# A nanobody against a four helix bundle protein

The target was a four helix bundle protein from Persicimonas caeni.

Target sequence: MRYKRKYTRPHENWVIWKLAMTLCGLTYRITKQIPRDEMWGLQSQMRRAAVSIPSYIAEGAAKGTSRQLRKFLYDSRASLSELETQLKICDDIGFIHAKDIDSAYRVIDNLSPALQAFITSVEGQIKT

Starting nanobody, numbered sequentially along the chain: EVQLVESGGGLVQAGGSLRLSCVASGIDISGDLMAWYRQPPGNERDWVATIYDGETFYADSVKGRFTVSRDNAKNTLYLQMNSLEPEDTATYYCWDLEEDIWGQGTLVTVSS

Computed backbone of the complex, before any changes:
């Protein structure tokens, strides 16, 4: 039986956070295929980018204004773009099997437009 | 056995409408993140729309024309497609994130 937390944060109900957490877990699993020589290189960089995506969402959600939330959502989007590029590199080099690259892109297909829609909504709340 | 089965595809004139269904069996899709994809002839599978916990998101090419919805009592995902264009011609697939499974697809052909 898993320990049940007393409180859940509002961002834990957001589709962008759920997708980002899924992508993070998937990235850790598939980057095990990367050669050991890259443990402190590409593997480490990809895992850091993957962790940053949901982390920036959570940090932005904890801030007190829509302007601060937008800032961290931009940082999350930038980390997603970085990870997309790193997945392309792994695909081109052949470090990760094509089916696993495809699985990551399926999650990104859903995350990227959801994140953009969320940013657009937040931007609407800021503009006067 | 966990299955998704799409239906409702067919031939339709440009400007017409279709409603696609994706019936799930072997799982309860209530609350799952689910998506519609489409594969145009000779092309890659493209994302169309996503539904999760009452929120919906759409590809720019279908926004305002397509509506994704879910009927939990029937364990069914829907895609209402309006103002169809020849570029919407594709095989449409539903996808469930939690199980990472696809349906077999349903063909939509939009004639000009």
């Amino acid at each position: 039986m898993r320990y049940k937390r007393k409180y859940t944060r509002p961002h834990e109900n957001w589709v962008i956070w759920k997708l980002a957490m899924t992508l993070c877990g998937l990235t850790y699993r598939i980057t095990k295929q990367i050669p050991r020589d890259e443990m402190w290189g590409l593997q480490s960089q990809m895992r850091r980018a993957a962790v940053s995506i949901p982390s920036y969402i959570a940090e932005g959600a904890a801030k007190g204004t829509s302007r601060q939330l937008r800032k961290f959502l931009y940082d999350s989007r930038a980390s997603l773009s970085e990870l997309e590029t790193q997945l392309k590199i792994c695909d081109d080099i052949g470090f990760i099997h094509a089916k696993d690259i495809d699985s990551a892109y399926r999650v990104i297909d859903n995350l990227s437009p959801a994140l953009q829609a969320f940013i657009t909504s937040v931007e609407g709340q800021i503009k006067t | 056995e966990v299955q998704l089965v799409e239906s409702g595809g067919g031939l339709v004139q440009a400007g017409g409408s279709l409603r696609l269904s994706c019936v799930a069996s072997g799982i309860d899709i209530s609350g799952d993140l689910m998506a519609w994809y489409r594969q145009p002839p000779g092309n890659e599978r493209d994302w169309v729309a996503t539904i999760y916990d009452g929120e919906t998101f759409y590809a720019d090419s279908v926004k305002g024309r397509f509506t994704v919805s879910r009927d939990n009592a029937k364990n069914t995902l829907y895609l209402q497609m309006n103002s169809l264009e020849p570029e919407d011609t594709a095989t449409y697939y539903c996808w469930d994130l939690e199980e990472d499974i696809w349906g077999q697809g349903t063909l939509v052909t939009v004639s000009s």

Every structure and binding effect described here was computed, not measured.

## CDR1 and CDR2

The first mutant, Ala35→Thr/Thr50→Lys, seemed to hurt predicted binding relative to the starting design. Thr50 in CDR2 had hydrogen-bonded to the target's Asn110 and packed against it, while Ala35 in CDR1 only grazed that residue. The mutant could not be placed reliably on the target. Two larger side chains, one charged, may have crowded Asn110, but neither could be blamed alone.

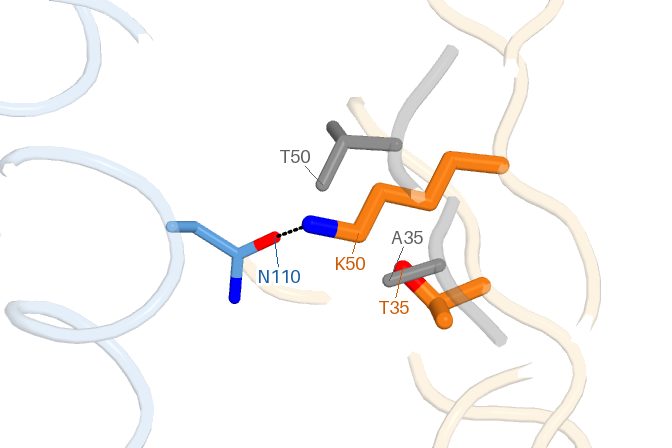
Ala35→Thr/Thr50→Lys beside Asn110, with old side chains in gray, new ones in orange and the target in blue. Dashes in these pictures mark polar contacts in a single prediction; the description keeps to bonds found in a majority of the models.

Phe57→Asn, in CDR2, likely disfavored complex formation in the prediction. The phenyl ring had lain against the target's Val15, Ala114 and Ala117, and no dependable pose emerged without it. A small, polar amide was presumably a poor cover for such a hydrophobic patch.

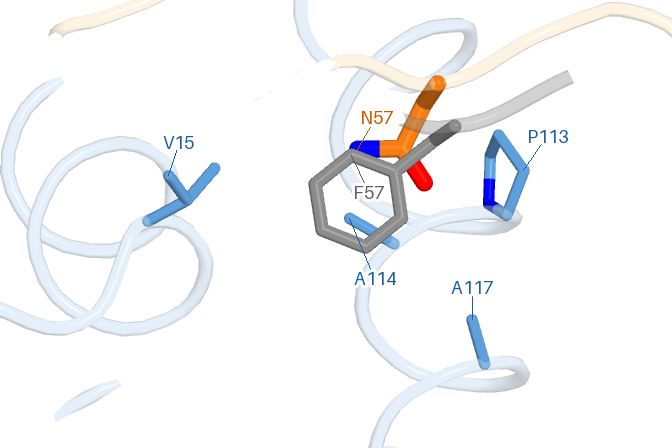
Phe57→Asn with the target's Val15, Pro113, Ala114 and Ala117.

For Ala35→Ser/Glu55→Gln, the computed strength of binding grew, and this mutant became the running best. Ser35 gained a hydrogen bond to the target's Asn110. In CDR2, where Glu55 had hardly reached the target's Val15, Gln55 packed against it and hydrogen-bonded to the backbone of Asn13 and Val15. Both mutations added side-chain hydrogen-bond donors, and either could have supplied the gain.

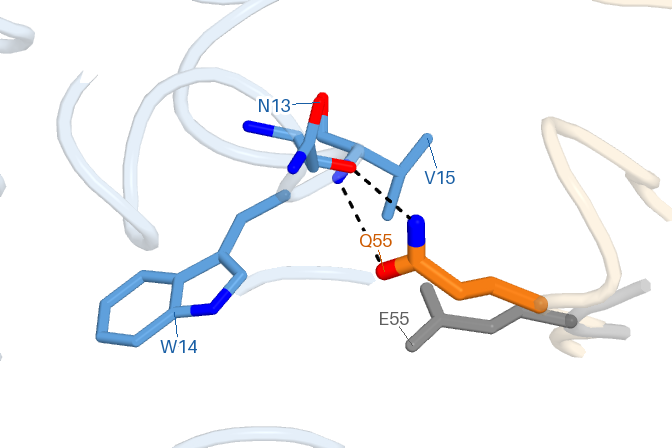
Glu55→Gln with the target's Asn13, Trp14 and Val15.

The Leu33→Val mutant, built from that running best, was predicted to be the stronger binder and was carried forward. This CDR1 side chain went from resting on the target's Leu19 to resting on Lys18. The shorter, branched valine may have fitted more easily against the helix, though the exchange of contacts did not by itself explain the gain.

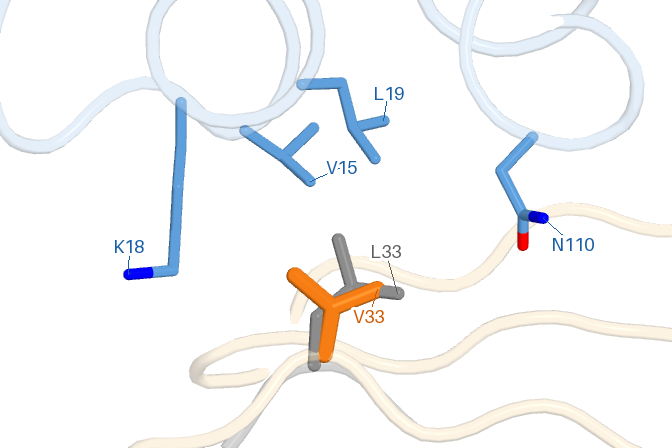
Leu33→Val among the target's Val15, Lys18, Leu19 and Asn110.

## Around the target's Lys18 and Arg106

For Glu98→Trp, in CDR3, the predicted affinity declined sharply. Glu98 had formed a salt bridge with the target's Lys18, and the mutant had no well-defined binding mode. The cost could have come from losing the charge, from having to accommodate a bulky indole, or from both.

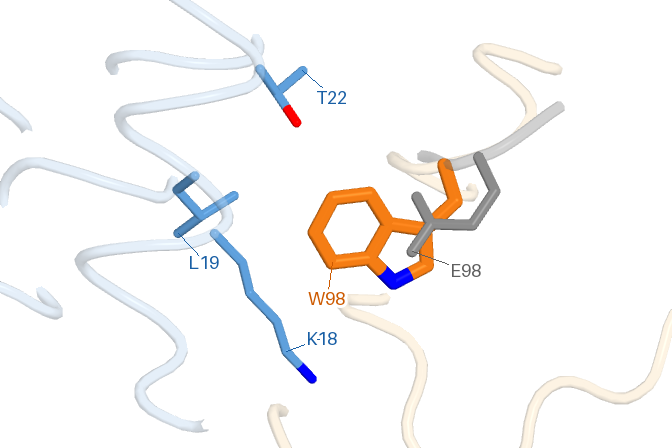
Glu98→Trp with the target's Lys18, Leu19 and Thr22.

Modelled binding after Tyr52→Thr was much weaker. The CDR2 tyrosine had packed against the target's Val15 and Lys18, and with threonine the nanobody's position became uncertain. An aromatic ring can cover both a valine and the aliphatic stem of a lysine, a span probably beyond threonine's reach.

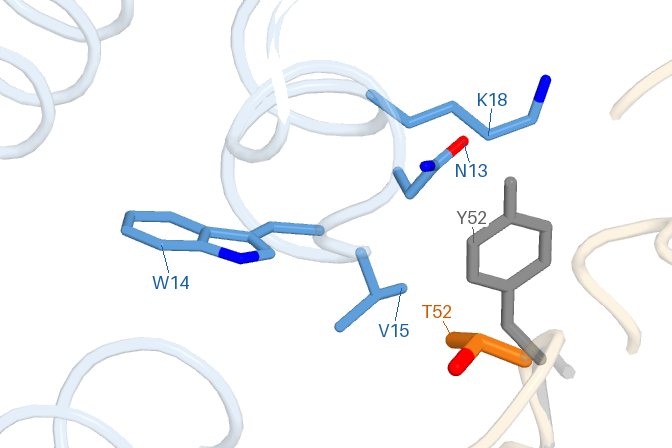
Tyr52→Thr, laid onto the earlier design's pose, near the target's Val15 and Lys18.

Ser35→Leu/Asp100→Gln seemed to hurt predicted binding badly. It removed both the hydroxyl that bonded to the target's Asn110 and the CDR3 carboxylate that paired with the target's Arg106, and no trustworthy complex resulted. Crowding by leucine and loss of the salt bridge were both plausible causes, which this double mutant could not separate.

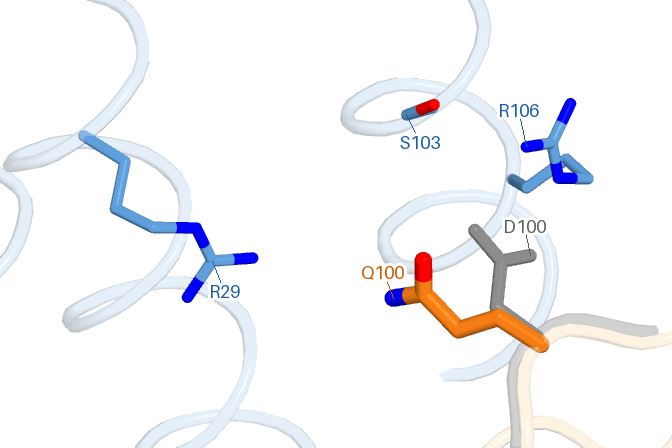
Asp100→Gln, laid onto the earlier design's pose, with the target's Arg29, Ser103 and Arg106.

Tyr52→Glu was predicted to disfavor complex formation strongly. A glutamate might in principle have paired with the target's Lys18, but there was no settled pose to support that. The charge was apparently no substitute for the ring's packing against Val15 and Lys18.

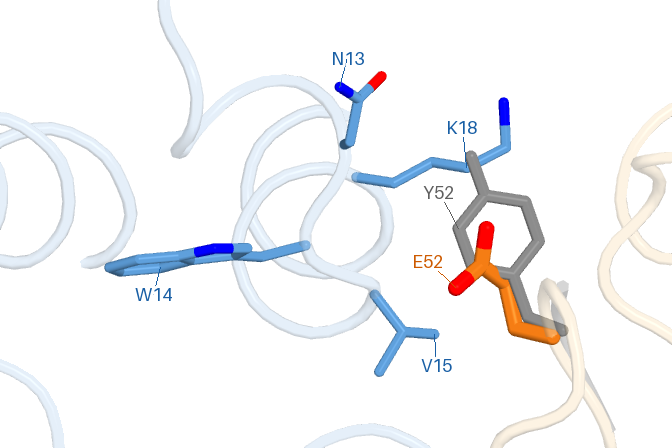
Tyr52→Glu, superimposed on the earlier design's pose, near the target's Val15 and Lys18.

For Glu98→Tyr, the expected strength of binding shrank greatly. As with tryptophan, a neutral aromatic replaced the acidic partner of the target's Lys18, and the nanobody could not be positioned with confidence. Large rings seemed unsuitable here, although charge and bulk had again changed together.

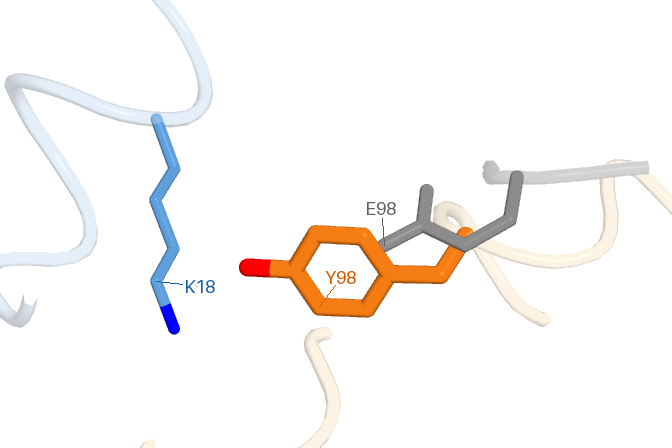
Glu98→Tyr beside the target's Lys18.

## Along the target's Asn13 to Leu19

The Gln55→Ile mutant, made from the running best, was by far the weaker binder in the prediction. Gln55 had both packed against the target's Val15 and hydrogen-bonded to its backbone, whereas the mutant gave no reliable pose. Isoleucine's side chain can pack but cannot hydrogen-bond, suggesting that the amide mattered, though its branched shape may also have fitted poorly.

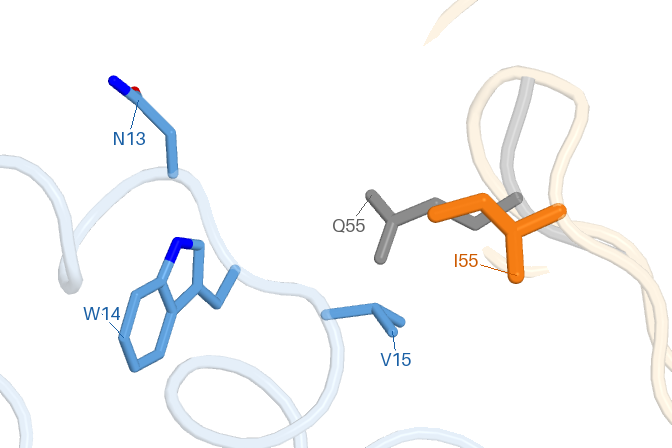
Gln55→Ile with the target's Asn13, Trp14 and Val15.

For Val33→Pro, the computed affinity held about steady, and the running best kept valine. Proline leaned on the target's Leu19 instead of Lys18, and contacts shifted widely. The binder's Tyr52 reached Leu19, its Phe57 reached Pro113, and its Asp53 took over from Glu98 as the salt-bridge partner of Lys18. Meanwhile the binder's Gln55 lost its bond to the Val15 backbone, and its Leu97 left Thr22. Gains and losses apparently cancelled, so the Glu98 salt bridge itself looked replaceable.

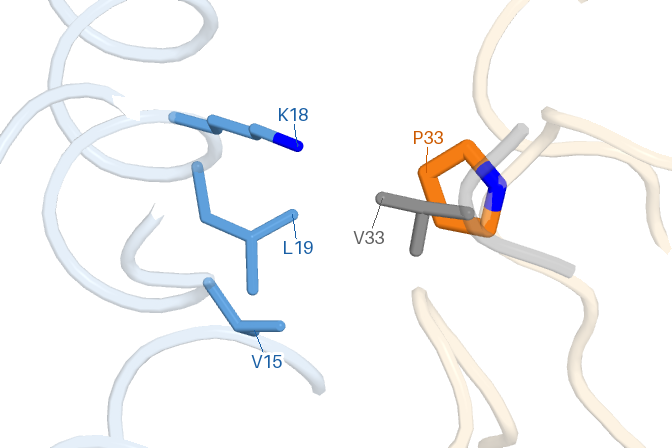
Val33→Pro with the target's Val15, Lys18 and Leu19.

## CDR3 and neighboring Ser35

Predicted binding after Trp95→Gln was far weaker. The CDR3 tryptophan had lain against the target's Arg106, and the mutant's placement was unresolved. An indole offers arginine a broad, electron-rich face, which a flexible amide probably could not replace.

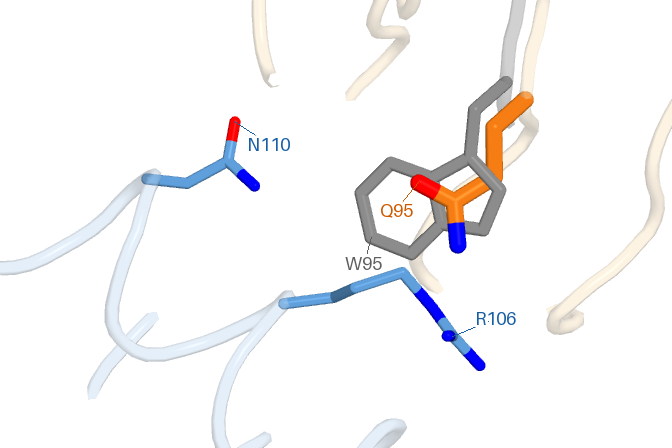
Trp95→Gln with the target's Arg106 and Asn110.

Leu97→Lys, also in CDR3, seemed to hurt modelled binding severely. Leucine had packed against the target's Thr22, and no convincing arrangement was found with lysine. With the target's Leu19 and Val107 nearby, the mutation may have pushed a charge into largely nonpolar surroundings.

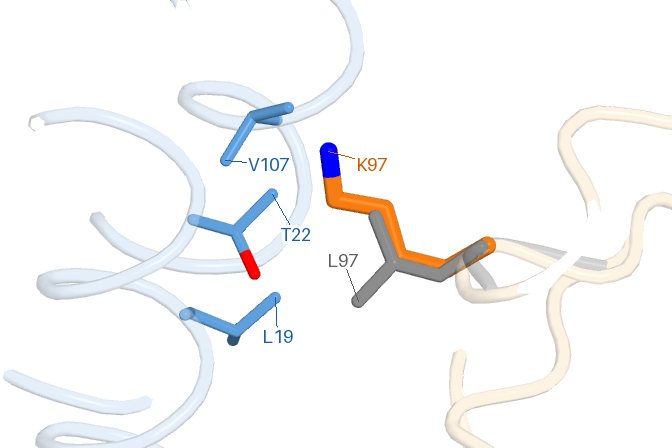
Leu97→Lys, laid onto the earlier design's pose, with the target's Leu19, Thr22 and Val107.

Ser35→Thr likely disfavored complex formation, as computed. Threonine kept a hydroxyl but lost the hydrogen bond to the target's Asn110, which it only brushed. New packing elsewhere, of the binder's Val33 on Leu19 and its Leu97 on Val107 and Asn110, did not compensate. The extra methyl may have turned the hydroxyl away, and this single mutation supported a role for serine itself.

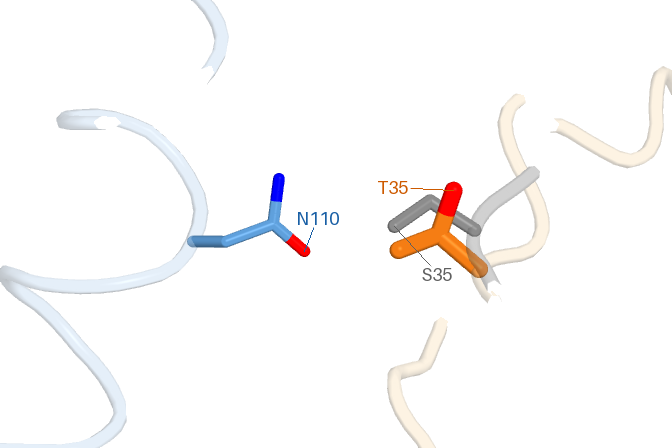
Ser35→Thr beside the target's Asn110.

For Leu97→Met/Asp100→Phe, the predicted strength of binding fell steeply. Leu97 had rested on the target's Thr22 and Asp100 had paired with its Arg106, but the mutant's contacts were too uncertain to read. Methionine kept the hydrophobic character in a different shape, while phenylalanine ruled out the salt bridge. Either mutation could have done the damage.

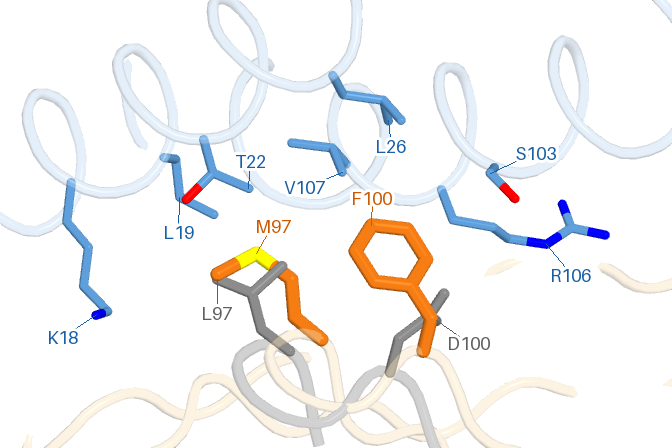
Leu97→Met/Asp100→Phe with target residues including Leu19, Thr22, Ser103, Arg106 and Val107.

## CDR2 around the target's Val15

Built from the running best, the Tyr52→Lys mutant was predicted to be much the weaker binder. It gave up the ring that had covered the target's Val15 and Lys18, and adopted no clear pose. Repulsion from Lys18 was possible, but glutamate and threonine had also fared badly, so lost packing was the simpler explanation.

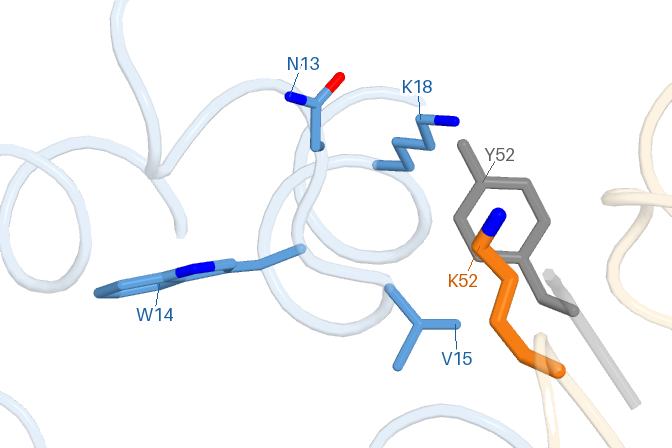
Tyr52→Lys with the target's Asn13, Trp14, Val15 and Lys18.

For Tyr52→Leu, the modelled affinity declined heavily. Even a hydrophobic replacement gave no credible fit over the target's Val15 and Lys18. Together with the polar and charged replacements, this suggested a need for tyrosine's flat shape or reach. No other aromatic was tried here, so the contribution of its hydroxyl remained open.

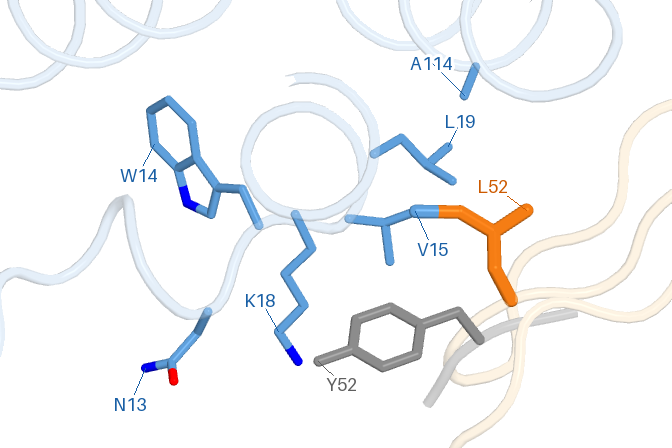
Tyr52→Leu with target residues including Val15, Lys18, Leu19 and Ala114.

## Between the target's helices

Predicted binding after Thr50→Leu was far stronger, and this mutant became the running best. Threonine's hydrogen bond to the target's Asn110 gave way to leucine packing against both Val15 and Asn110, bridging two helices. The binder's Val33 also gained contact with Leu19, and its framework Trp47 with Asn110.

Filling this space with a nonpolar side chain was apparently worth more than the hydrogen bond, perhaps because Asn110 had other polar partners in the binder's Ser35, Tyr37 and Trp47. That reading also fitted the poor result with lysine here, although lysine had come with a second mutation.

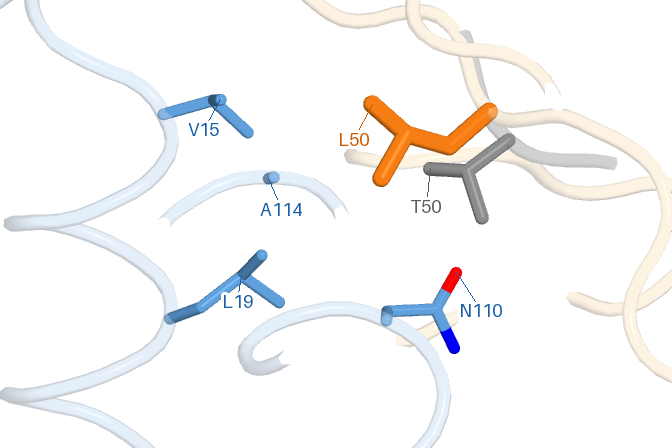
Thr50→Leu among the target's Val15, Leu19, Asn110 and Ala114.

Leu97→Val seemed to hurt computed binding. In the running best, Leu97 now packed against the target's Leu19, Thr22 and Val107, all of which the shorter valine scarcely reached. The binder's Asp100 also lost its bonds to Ser103 and Arg106, and its Tyr37 stopped packing against Asp109. New contacts from the binder's Tyr52 to Asn13 and Trp95 to Val107 did not make up the difference, suggesting that leucine's length helped seat CDR3.

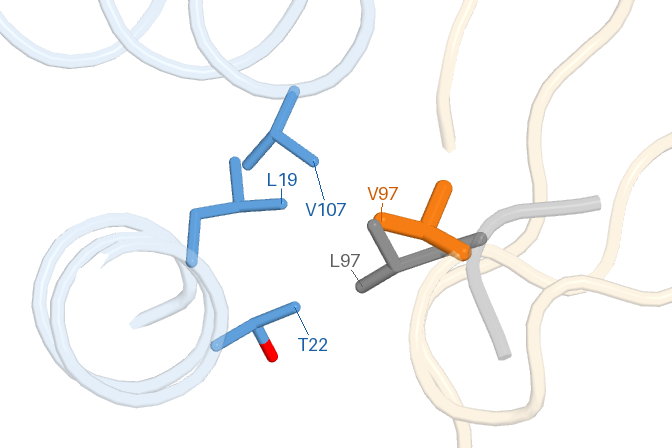
Leu97→Val with the target's Leu19, Thr22 and Val107.

## The interface as a whole

The best design overall carried Leu33→Val/Ala35→Ser/Thr50→Leu/Glu55→Gln. It was predicted to bind far better than the starting nanobody, with a confidently modelled interface.

Final sequence: EVQLVESGGGLVQAGGSLRLSCVASGIDISGDVMSWYRQPPGNERDWVALIYDGQTFYADSVKGRFTVSRDNAKNTLYLQMNSLEPEDTATYYCWDLEEDIWGQGTLVTVSS

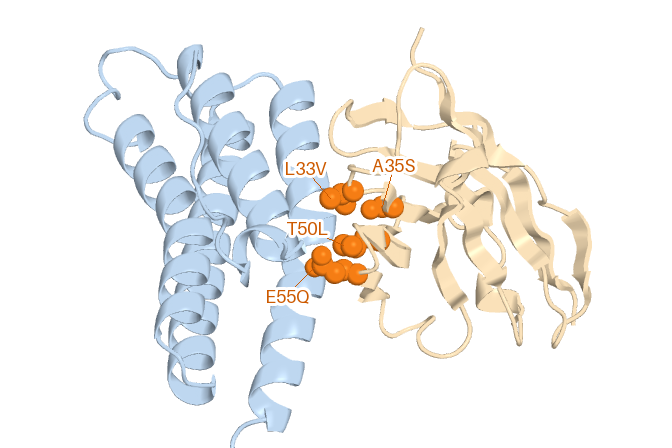
The final complex, with the target in pale blue, the binder in pale orange and side chains that differ from the start as orange spheres.

The predictions favored a binder that covered the target's nonpolar surface with side chains of sufficient reach: Leu50 between Val15 and Asn110, Tyr52 over Val15 and Lys18, Phe57 over Val15, Ala114 and Ala117, and Leu97 against Leu19, Thr22 and Val107. At binder position 33 they preferred something compact, with valine ahead of leucine and proline about level with valine.

Around that packing they favored well-placed polar groups, namely a small hydroxyl at binder position 35 for Asn110 and an amide at 55 for the backbone of Asn13 and Val15. The target's Arg106 was held by the binder's Trp95, Trp102 and acidic Asp100, though Asp100 was never changed alone. Framework Tyr37 and Trp47 engaged the target's Asp109 and Asn110 but, like Trp102, were never varied.

The predictions argued against giving up the rings at binder positions 52, 57 and 95, enlarging Ser35, putting isoleucine at 55, or placing a shorter or positively charged side chain at 97. They also disfavored bulky aromatics at 98, even though the Glu98 salt bridge was absent from the final interface.